# Nanobody mutations against an MmcQ/YjbR family protein

The target is a bacterial MmcQ/YjbR family DNA-binding protein: MRSPIARLRRLCLSLPGAWEKVSHGEPTFWTGRKMFASFANAANHHGAGRHAVWCKATPVTQDLLLARSPARYFRPPYVGASGWIGIYLDSDPDWDEVAERLVHAHELAATKKRR

Starting nanobody, numbered sequentially along the chain: QVQLQESGGGLVMTGGSLRLSCAVSGRSLSLYAIAWFRQAPGKEREFVSGMFWLGGNTYSADSVKDRFTISRDKTKNTVYLQMNSLKPEDTAVYYCAADGGDDTIISTDTSAYDYWGQGTQVTVSS

Predicted starting complex, target first:
């Protein structure tokens, strides 16, 4: 079975202008100066012993996904207060759903806000 | 499994244009890279152009990058190769192929591609 981080990298880096750097020991994915996703290793203190990705979302989306699919979605530390979602990647997740969430995260991060 | 069907080949004069289509079925393409290869008589199959399905990032061989454009239509699950300014040396059988691996670049190696179409002939005449 292919590793979750390898699949995550393909999905994230296929997006326009996406690039990767390591932050706090984990791969993170950016567009311009804004992060849209971060891998959370199962051995990391931030995961519950499960591989996951944290990706940018909105508070409304966060509430809906956690209510609808609490076995798959969680509120990650630090960025969860800003509406980010965590997605567990163990046990062969629905990679089409993960891809959809990453596309939306990238769109949010690529959106320029003007006053 | 992934099934690929090419169409759009044919005979065209030097300087002309063709658009090849590759209809893809069988599985979701989110994790896939789709590429065009070509094989001229007496030569090995060579990479032409490829793209990641999800985000649409592309890569093309230097010999065609200013004349050929790869694109896709997500609603039709179809990848296209727009070929402009055709030359006799573009004459070949063109194949589309699918790579469901995890590399983050478009591979130019045929061994990276697990699924192949049957090919469509493009003939460029003087």
């Amino acid at each position: 079975m292919r590793s979750p981080i390898a699949r995550l990298r393909r999905l994230c880096l296929s997006l326009p202008g996406a690039w990767e750097k390591v932050s706090h020991g984990e791969p993170t994915f950016w567009t311009g100066r804004k992060m849209f996703a971060s891998f959370a290793n199962a051995a990391n203190h931030h995961g519950a012993g499960r591989h996951a990705v944290w990706c940018k979302a909105t508070p409304v989306t966060q509430d809906l996904l956690l209510a609808r699919s609490p076995a798959r979605y969680f509120r990650p530390p630090y960025v969860g207060a800003s509406g980010w979602i965590g997605i567990y990647l163990d046990s062969d997740p629905d990679w089409d759903e993960v891809a959809e969430r990453l596309v939306h995260a990238h769109e949010l991060a690529a959106t320029k806000k003007r006053r | 499994q992934v099934q690929l069907q090419e169409s759009g080949g044919g005979l065209v004069m030097t300087g002309g244009s063709l658009r090849l289509s590759c209809a893809v079925s069988g599985r979701s393409l989110s994790l896939y890279a789709i590429a065009w290869f070509r094989q001229a008589p007496g030569k090995e199959r060579e990479f032409v152009s490829g793209m990641f399905w999800l985000g649409g990032n592309t890569y093309s061989a230097d010999s065609v990058k200013d004349r050929f454009t790869i694109s896709r239509d997500k609603t039709k699950n179809t990848v296209y190769l727009q070929m402009n300014s055709l030359k006799p040396e573009d004459t070949a059988v063109y194949y589309c192929a699918a790579d469901g691996g995890d590399d983050t670049i478009i591979s130019t190696d045929t061994s990276a591609y697990d699924y192949w179409g049957q090919g469509t002939q493009v003939t460029v005449s003087s």

All structures and binding effects here are model predictions, and experiments might show otherwise.

## The CDR loops at the edges of the site

Step 1 combines S28Y, G100A and T104P, and comes out behind the starting design in the prediction. In CDR1, Ser28 hydrogen bonds to target Asp96, whereas tyrosine lies against Asp94, Trp95 and Asp96. In CDR3, Ala100 gains a backbone hydrogen bond to target Arg2, while Pro104 keeps threonine's contact with target Leu13 but not with Arg9. CDR2 also loses hydrogen bonds to target Leu13 and Ser14, which may outweigh the gains.

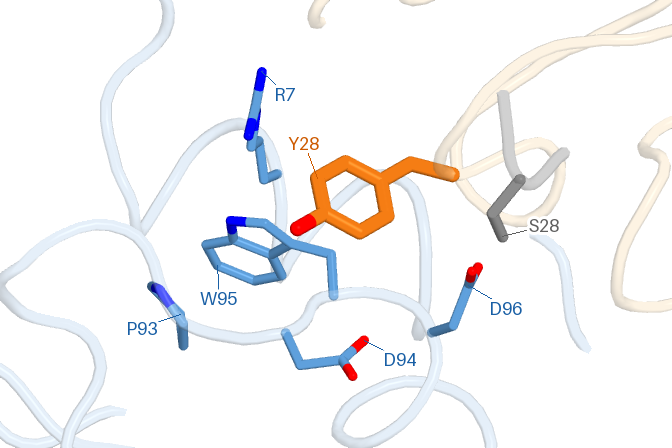
S28Y near target Asp94, Trp95 and Asp96, with the old binder laid onto the new pose, the old side chain gray, the new one orange and target residues blue. In every panel, a dashed line is a polar contact in that particular model; the text counts only contacts that most of the models share.

Step 2, N57Y with D103E, is inferior by the score to the parent, the best design so far. Asn57 in CDR2 hydrogen bonds to the target backbone at Leu13, Ser14 and Leu15, where a helix ends. A small amide suits such exposed backbone, and tyrosine only grazes Ser14. Glu103 keeps aspartate's backbone bond to target Arg10, so position 57 is the likelier cause.

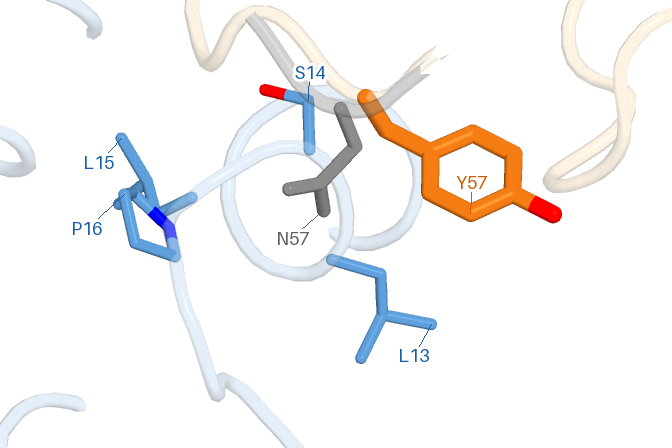
N57Y beside target Leu13, Ser14, Leu15 and Pro16.

In step 3, S28Y, S30V and G100A together come out ahead in the prediction and are carried forward. Tyr28 and Ala100 repeat their step 1 contacts. Val30 trades serine's hydrogen bond to target Asp96 for packing against target Leu11 and Ala99. Burying this nonpolar surface plausibly repays the lost polar contacts, including binder Asp102's salt bridge to target Arg2. The difference from step 1 is having S30V in place of T104P.

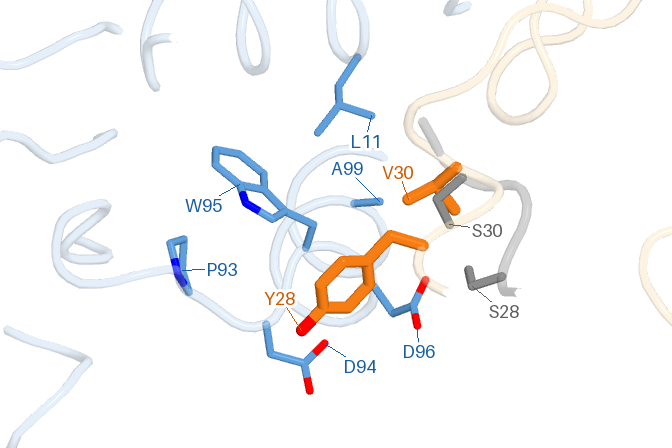
S30V and S28Y with target Leu11, Asp94, Trp95, Asp96 and Ala99.

## Around target Arg10 and Ser14

Step 4 introduces L31T, G101P and D103G, and is far inferior by the score. Leu31 fits against target Arg7, Leu11 and Trp95, while the shorter, more polar threonine retains only the backbone bond to Arg10. Gly103 keeps its own backbone bond to that arginine, but Pro101 loses glycine's. Binder Asp99 and Ala100 lose backbone bonds too, and Asp102 leaves target Ala6, suggesting that proline distorts CDR3 while CDR1 sheds hydrophobic contact.

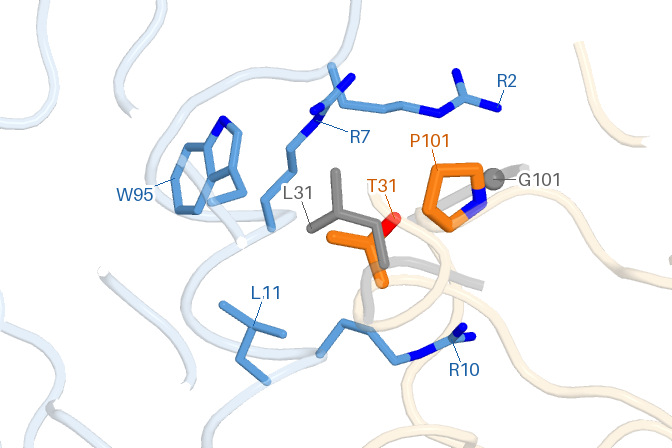
L31T and G101P with target Arg2, Arg7, Arg10, Leu11 and Trp95.

With G55H, N57M and D103Y, step 5 falls behind the parent in the prediction. Gly55's backbone and Asn57 both hydrogen bond to target Ser14, and Asn57 also to Leu13. Histidine and methionine merely brush this region, so the CDR2 turn seems to prefer compact residues. Tyr103 preserves the backbone bond to target Arg10, though Asp102 loses contact with target Ala6.

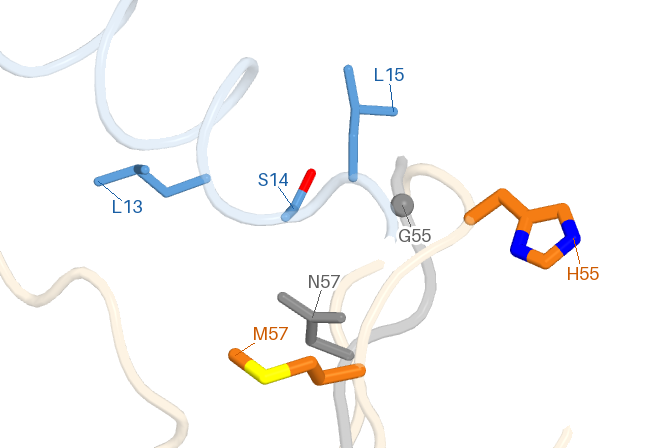
N57M and G55H beside target Leu13, Ser14 and Leu15.

Step 6 tries Y28T, L31I and N57S. The variant is far inferior by the score and has no reliable placement on the target, so its contacts cannot be read. It removes the ring beside target Trp95, changes the branching of the side chain against Leu11 and shortens the one bonding to Ser14. Any of these could matter.

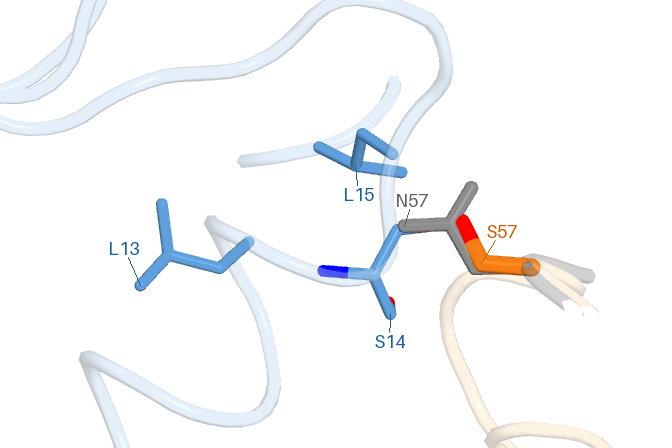
N57S near target Leu13, Ser14 and Leu15, with the variant laid onto the earlier design's pose.

## Along CDR3

D103R and T110V make up step 7, which is superior by the score and becomes the parent. Arg103 keeps aspartate's backbone bond to target Arg10 but brings a like charge close to it. Position 110 has no lasting target contact as threonine or valine, and Ala100 loses its bond to target Arg2. These contacts do not explain the gain.

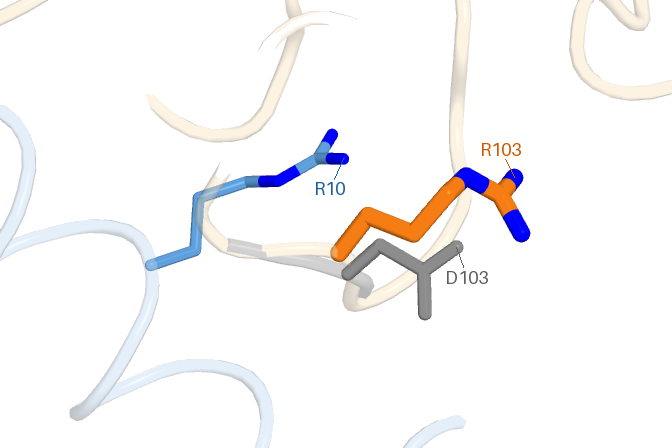
D103R beside target Arg10.

Step 8 makes T104P, S107N and T108Q, and the prediction puts it behind. Proline again keeps target Leu13 and gives up Arg9, while positions 107 and 108 stay clear of the target before and after. Ala100 regains its bond to target Arg2, but Gly55 and Asn57 lose theirs to the end of the target helix, a possible source of the deficit.

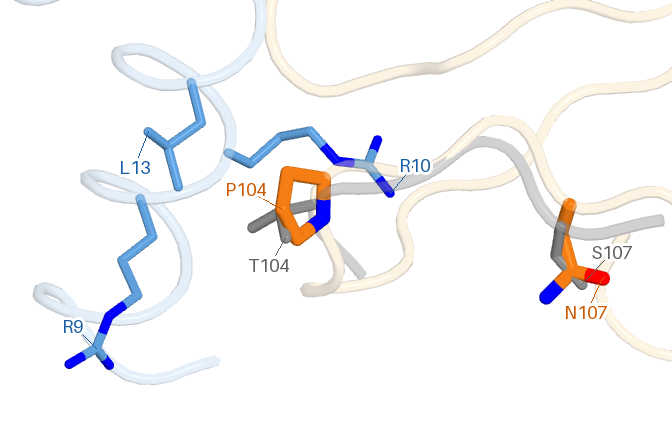
T104P and S107N, with target Arg9, Arg10 and Leu13.

## CDR2 and CDR3 against the target helices

For step 9 the mutations are L54T, A100K and D102L, and the result is far inferior by the score. No dependable pose emerges. In the parent, Leu54 fills a hydrophobic patch of target Leu11, Leu15, Ala99 and Val103, which threonine would cover poorly. Lys100 adds positive charge near target Arg2 and Arg10, and Leu102 removes an acid that lies against Arg2, so electrostatics may also suffer.

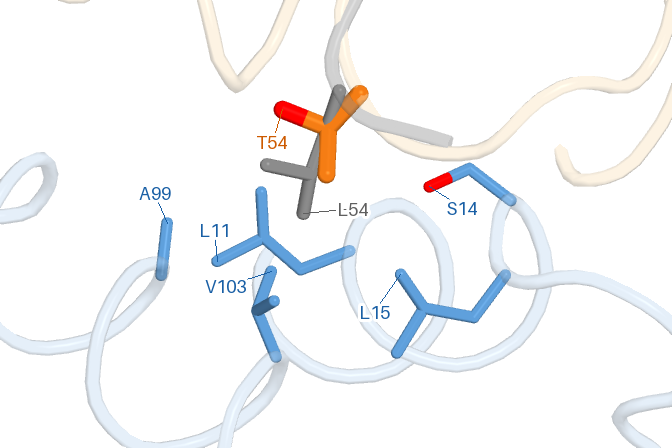
L54T near target Leu11, Leu15, Ala99 and Val103, with the variant laid onto the earlier design's pose.

Step 10, carrying F52N, G55K and D99W, lands far behind in the prediction, with its binding mode unresolved. The parent's Phe52 rests on target Arg10 and Ser14, Gly55 bonds to Ser14, and Asp99 forms a salt bridge with Arg10. The variant removes both the ring and the counter-charge from that arginine and may crowd the CDR2 turn.

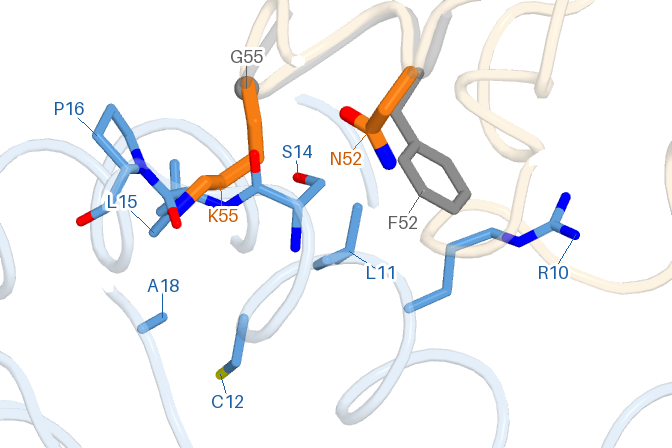
G55K and F52N near target Arg10, Ser14 and Leu15, with the variant laid onto the earlier design's pose.

## CDR1 beside target Trp95, and the CDR3 loop

Step 11 brings in Y28W, G101T and T104Y, and proves far inferior by the score. Trp28 keeps tyrosine's contacts with target Trp95 and Asp96 but misses Asp94. Thr101 retains the backbone bond to target Arg10, and Tyr104 adds Arg10 to threonine's contacts with Arg9 and Leu13. Meanwhile Phe52 leaves Arg10, and CDR2 loses bonds to target Leu13 and Ser14. The added bulk may displace the neighboring loop.

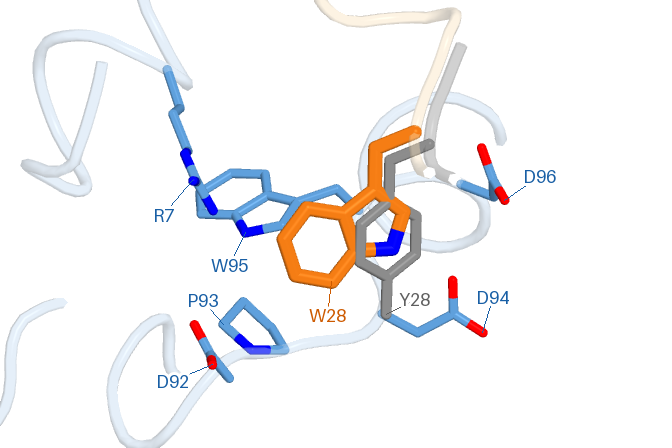
Y28W with target Arg7, Pro93, Asp94, Trp95 and Asp96.

In step 12, Y28T, Y32R and D99G come out far behind, and the prediction settles on no trustworthy complex. Tyr32 only skims target Arg10 in the parent, but arginine there would add a like charge just as Gly99 removes the salt bridge. Losing Tyr28's ring beside target Trp95 probably compounds this.

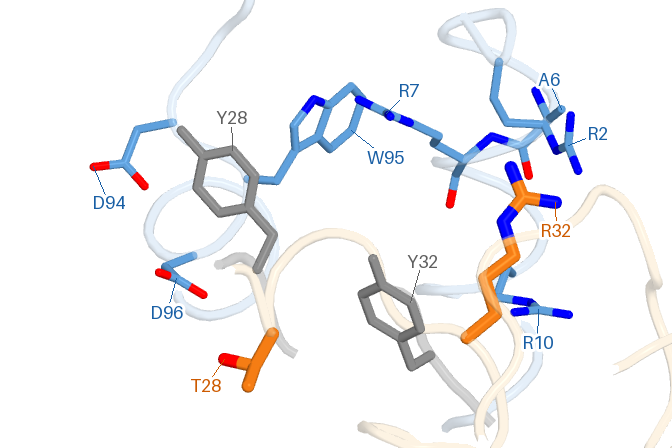
Y32R and Y28T near target Arg10, Trp95 and Asp96, with the variant laid onto the earlier design's pose.

Step 13 applies Y28G, V30S and A100G, giving a design that is inferior by the score. Gly28 and Ser30 both hydrogen bond to target Asp96, replacing tyrosine's broad contact and valine's packing against target Leu11 and Ala99. Gly100, like alanine, makes little contact. As in step 3, covering this surface appears to be worth more than exposed hydrogen bonds, which compete with water.

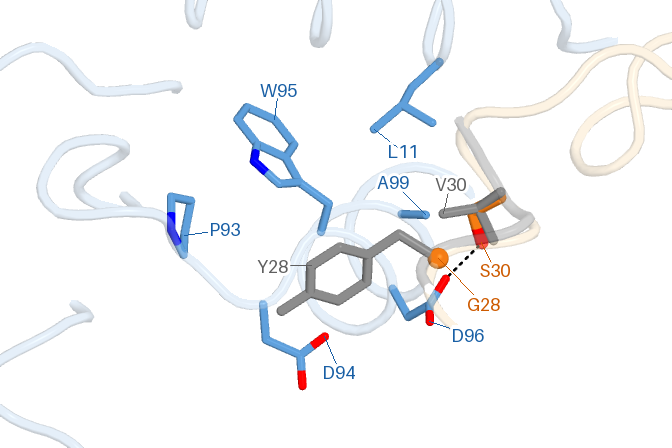
V30S and Y28G with target Leu11, Asp94, Trp95, Asp96 and Ala99.

Y28L, G101R and T104D, in step 14, leave the design far behind in the prediction and without a credible pose. Leucine lacks tyrosine's flat face for target Asp94 to Asp96. Arg101 puts a bulky cation where glycine approaches target Arg10, and Asp104 puts a charge where threonine meets target Leu13. Their separate effects are unknown.

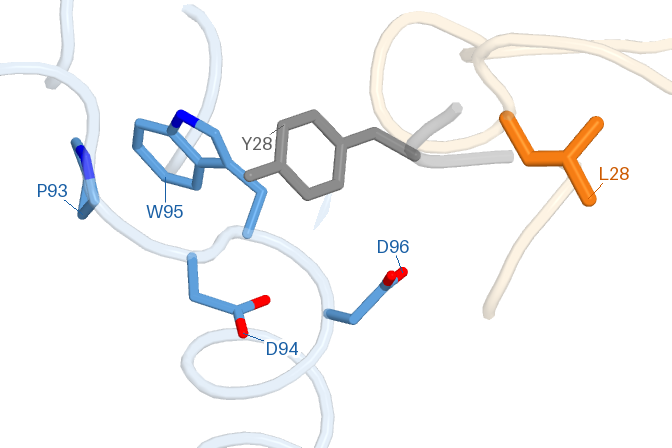
Y28L near target Asp94, Trp95 and Asp96, with the variant laid onto the earlier design's pose.

## The target helix from Ala6 to Ser14

Step 15 joins T104P, I105E and T108Q. It is superior by the score, and all three mutations enter the parent. Pro104 holds target Leu13 but releases Arg9, while positions 105 and 108 have no persistent contact before or after. Asp102 moves from target Arg2 to form a salt bridge with Arg9, and Ala100 bonds to Arg2 again. Gly55 now bonds to target Ser14 backbone to backbone, while Asn57 loses its bond to Leu13. This variant differs from step 8 only in having I105E instead of S107N, suggesting an indirect effect through loop shape or charge.

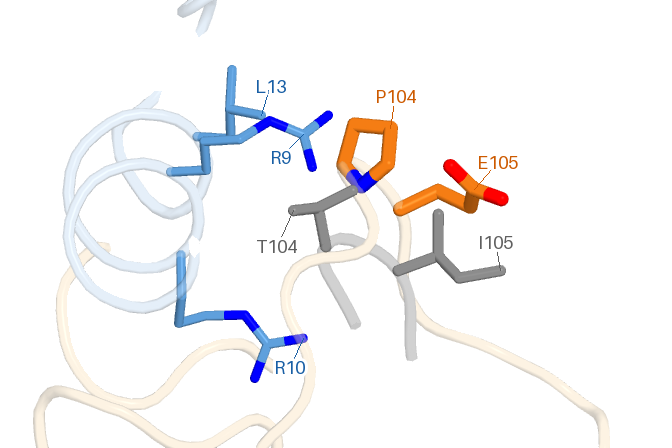
T104P and I105E, with target Arg9, Arg10 and Leu13.

Step 16 uses Y28T, V30S and L31A, and comes out far behind in the prediction. Thr28 reaches only target Asp96, Ser30 hardly meets target Leu11 and Ala99, and Ala31 keeps its backbone bond to Arg10 without leucine's packing. Arg103 gains a backbone bond to target Arg10, with like charges close, but Asp102 and Pro104 lose target Arg9 and Leu13. Shrinking CDR1's side chains seems to loosen the wider interface.

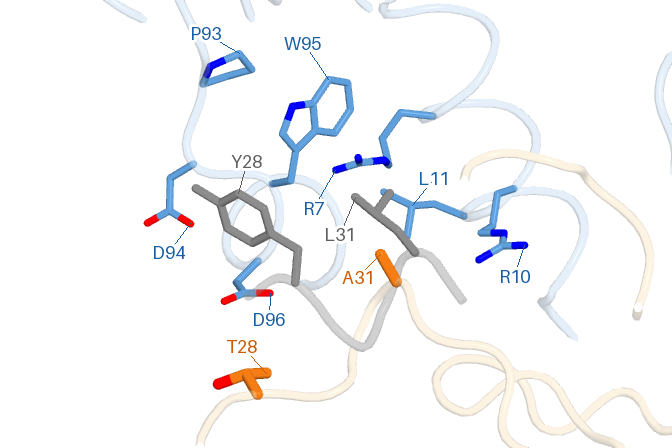
L31A and Y28T with target Arg7, Arg10, Leu11, Trp95 and Asp96.

V30E, F52Y and N57Y form step 17, which is far inferior by the score and cannot be placed with confidence. Glutamate would bring charge onto valine's nonpolar site at target Leu11 and Ala99, near the acidic Asp96. Tyr52 adds a hydroxyl to the ring against target Arg10 and Ser14. Asn57 touches the target only lightly in this parent, so the cost of replacing it is unclear.

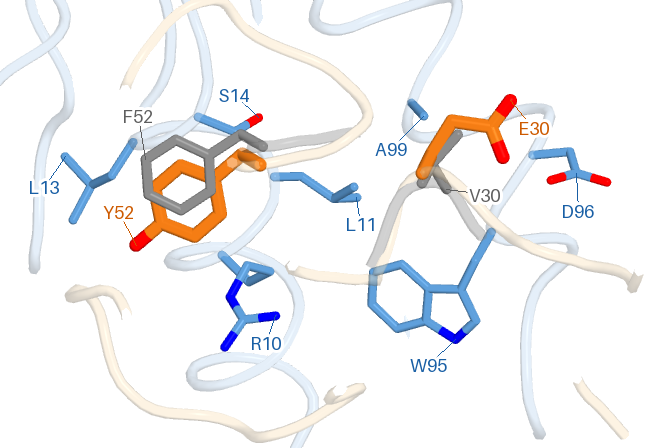
V30E and F52Y near target Arg10, Leu11, Ser14, Asp96 and Ala99, with the variant laid onto the earlier design's pose.

Step 18 pairs F52M with G101E and ends up far behind in the prediction. Methionine contacts target Arg10 and Ser14 as phenylalanine does, but without a flat ring. Glu101 keeps the backbone bond to Arg10 and adds a salt bridge to target Arg2. Arg103 also bonds to Arg10, yet Asp102 loses its packing and salt bridge with target Arg9. The new contacts may not compensate for losing these, the ring or glycine's flexibility.

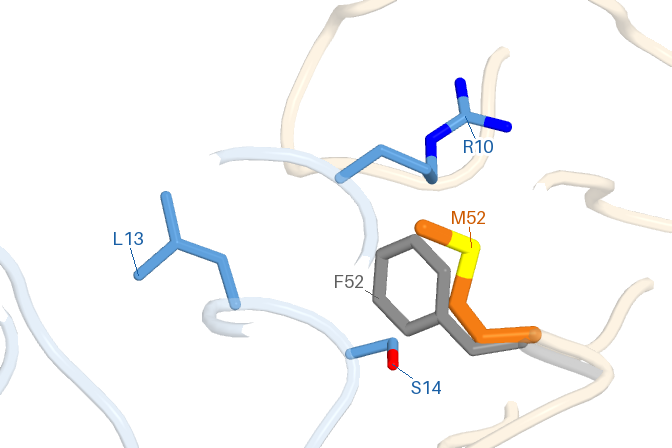
F52M with target Arg10, Leu13 and Ser14.

## What the target wants

The best design comes from step 15 and carries S28Y, S30V, G100A, D103R, T104P, I105E, T108Q and T110V. It is far superior to the start by the score, and its predicted interface is confident.

Final sequence: QVQLQESGGGLVMTGGSLRLSCAVSGRYLVLYAIAWFRQAPGKEREFVSGMFWLGGNTYSADSVKDRFTISRDKTKNTVYLQMNSLKPEDTAVYYCAADAGDRPEISQDVSAYDYWGQGTQVTVSS

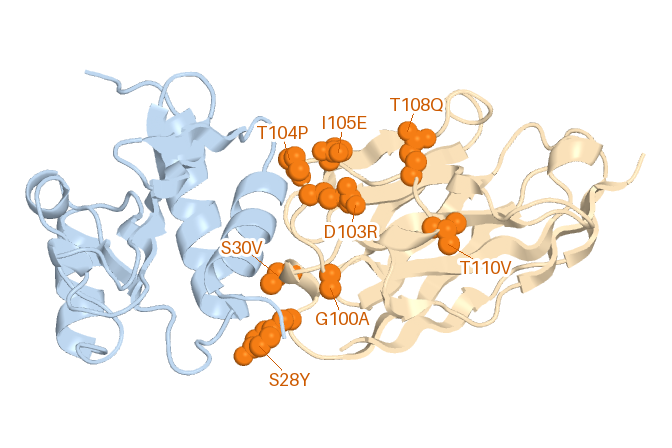
The final complex, with the target pale blue, the binder pale orange and side chains that differ from the start as orange spheres.

The predictions favor a binder that covers the nonpolar surface between the target's helices. Tyr28 lies along target Asp94 to Asp96, Val30 covers Leu11 and Ala99, Leu31 meets Arg7, Leu11 and Trp95, and Leu54 fills the patch around Leu15 and Val103. The binder's Phe52 supplies an aromatic face against target Arg10 and Ser14, and Gly55 a close backbone contact with Ser14.

For the target's arginines, the predictions favor well-placed acids and backbone hydrogen bonds. Binder Asp99 pairs with Arg10, Asp102 with Arg9 and Asp114 with Arg2. The backbones of binder Leu31, Asp99 and Gly101 also hold Arg10, and that of Ala100 holds Arg2. Position 103 accepts even arginine, and Pro104, against target Leu13, appears in an improved design only alongside Glu105.

The predictions disfavor variants with small or polar replacements at binder positions 28, 30, 31 and 54, bulky residues at 55 and 57, or any tested replacement of Phe52, Asp99 or Gly101. Because the mutations come in groups, these preferences are inferences about combinations and remain uncertain for any single residue.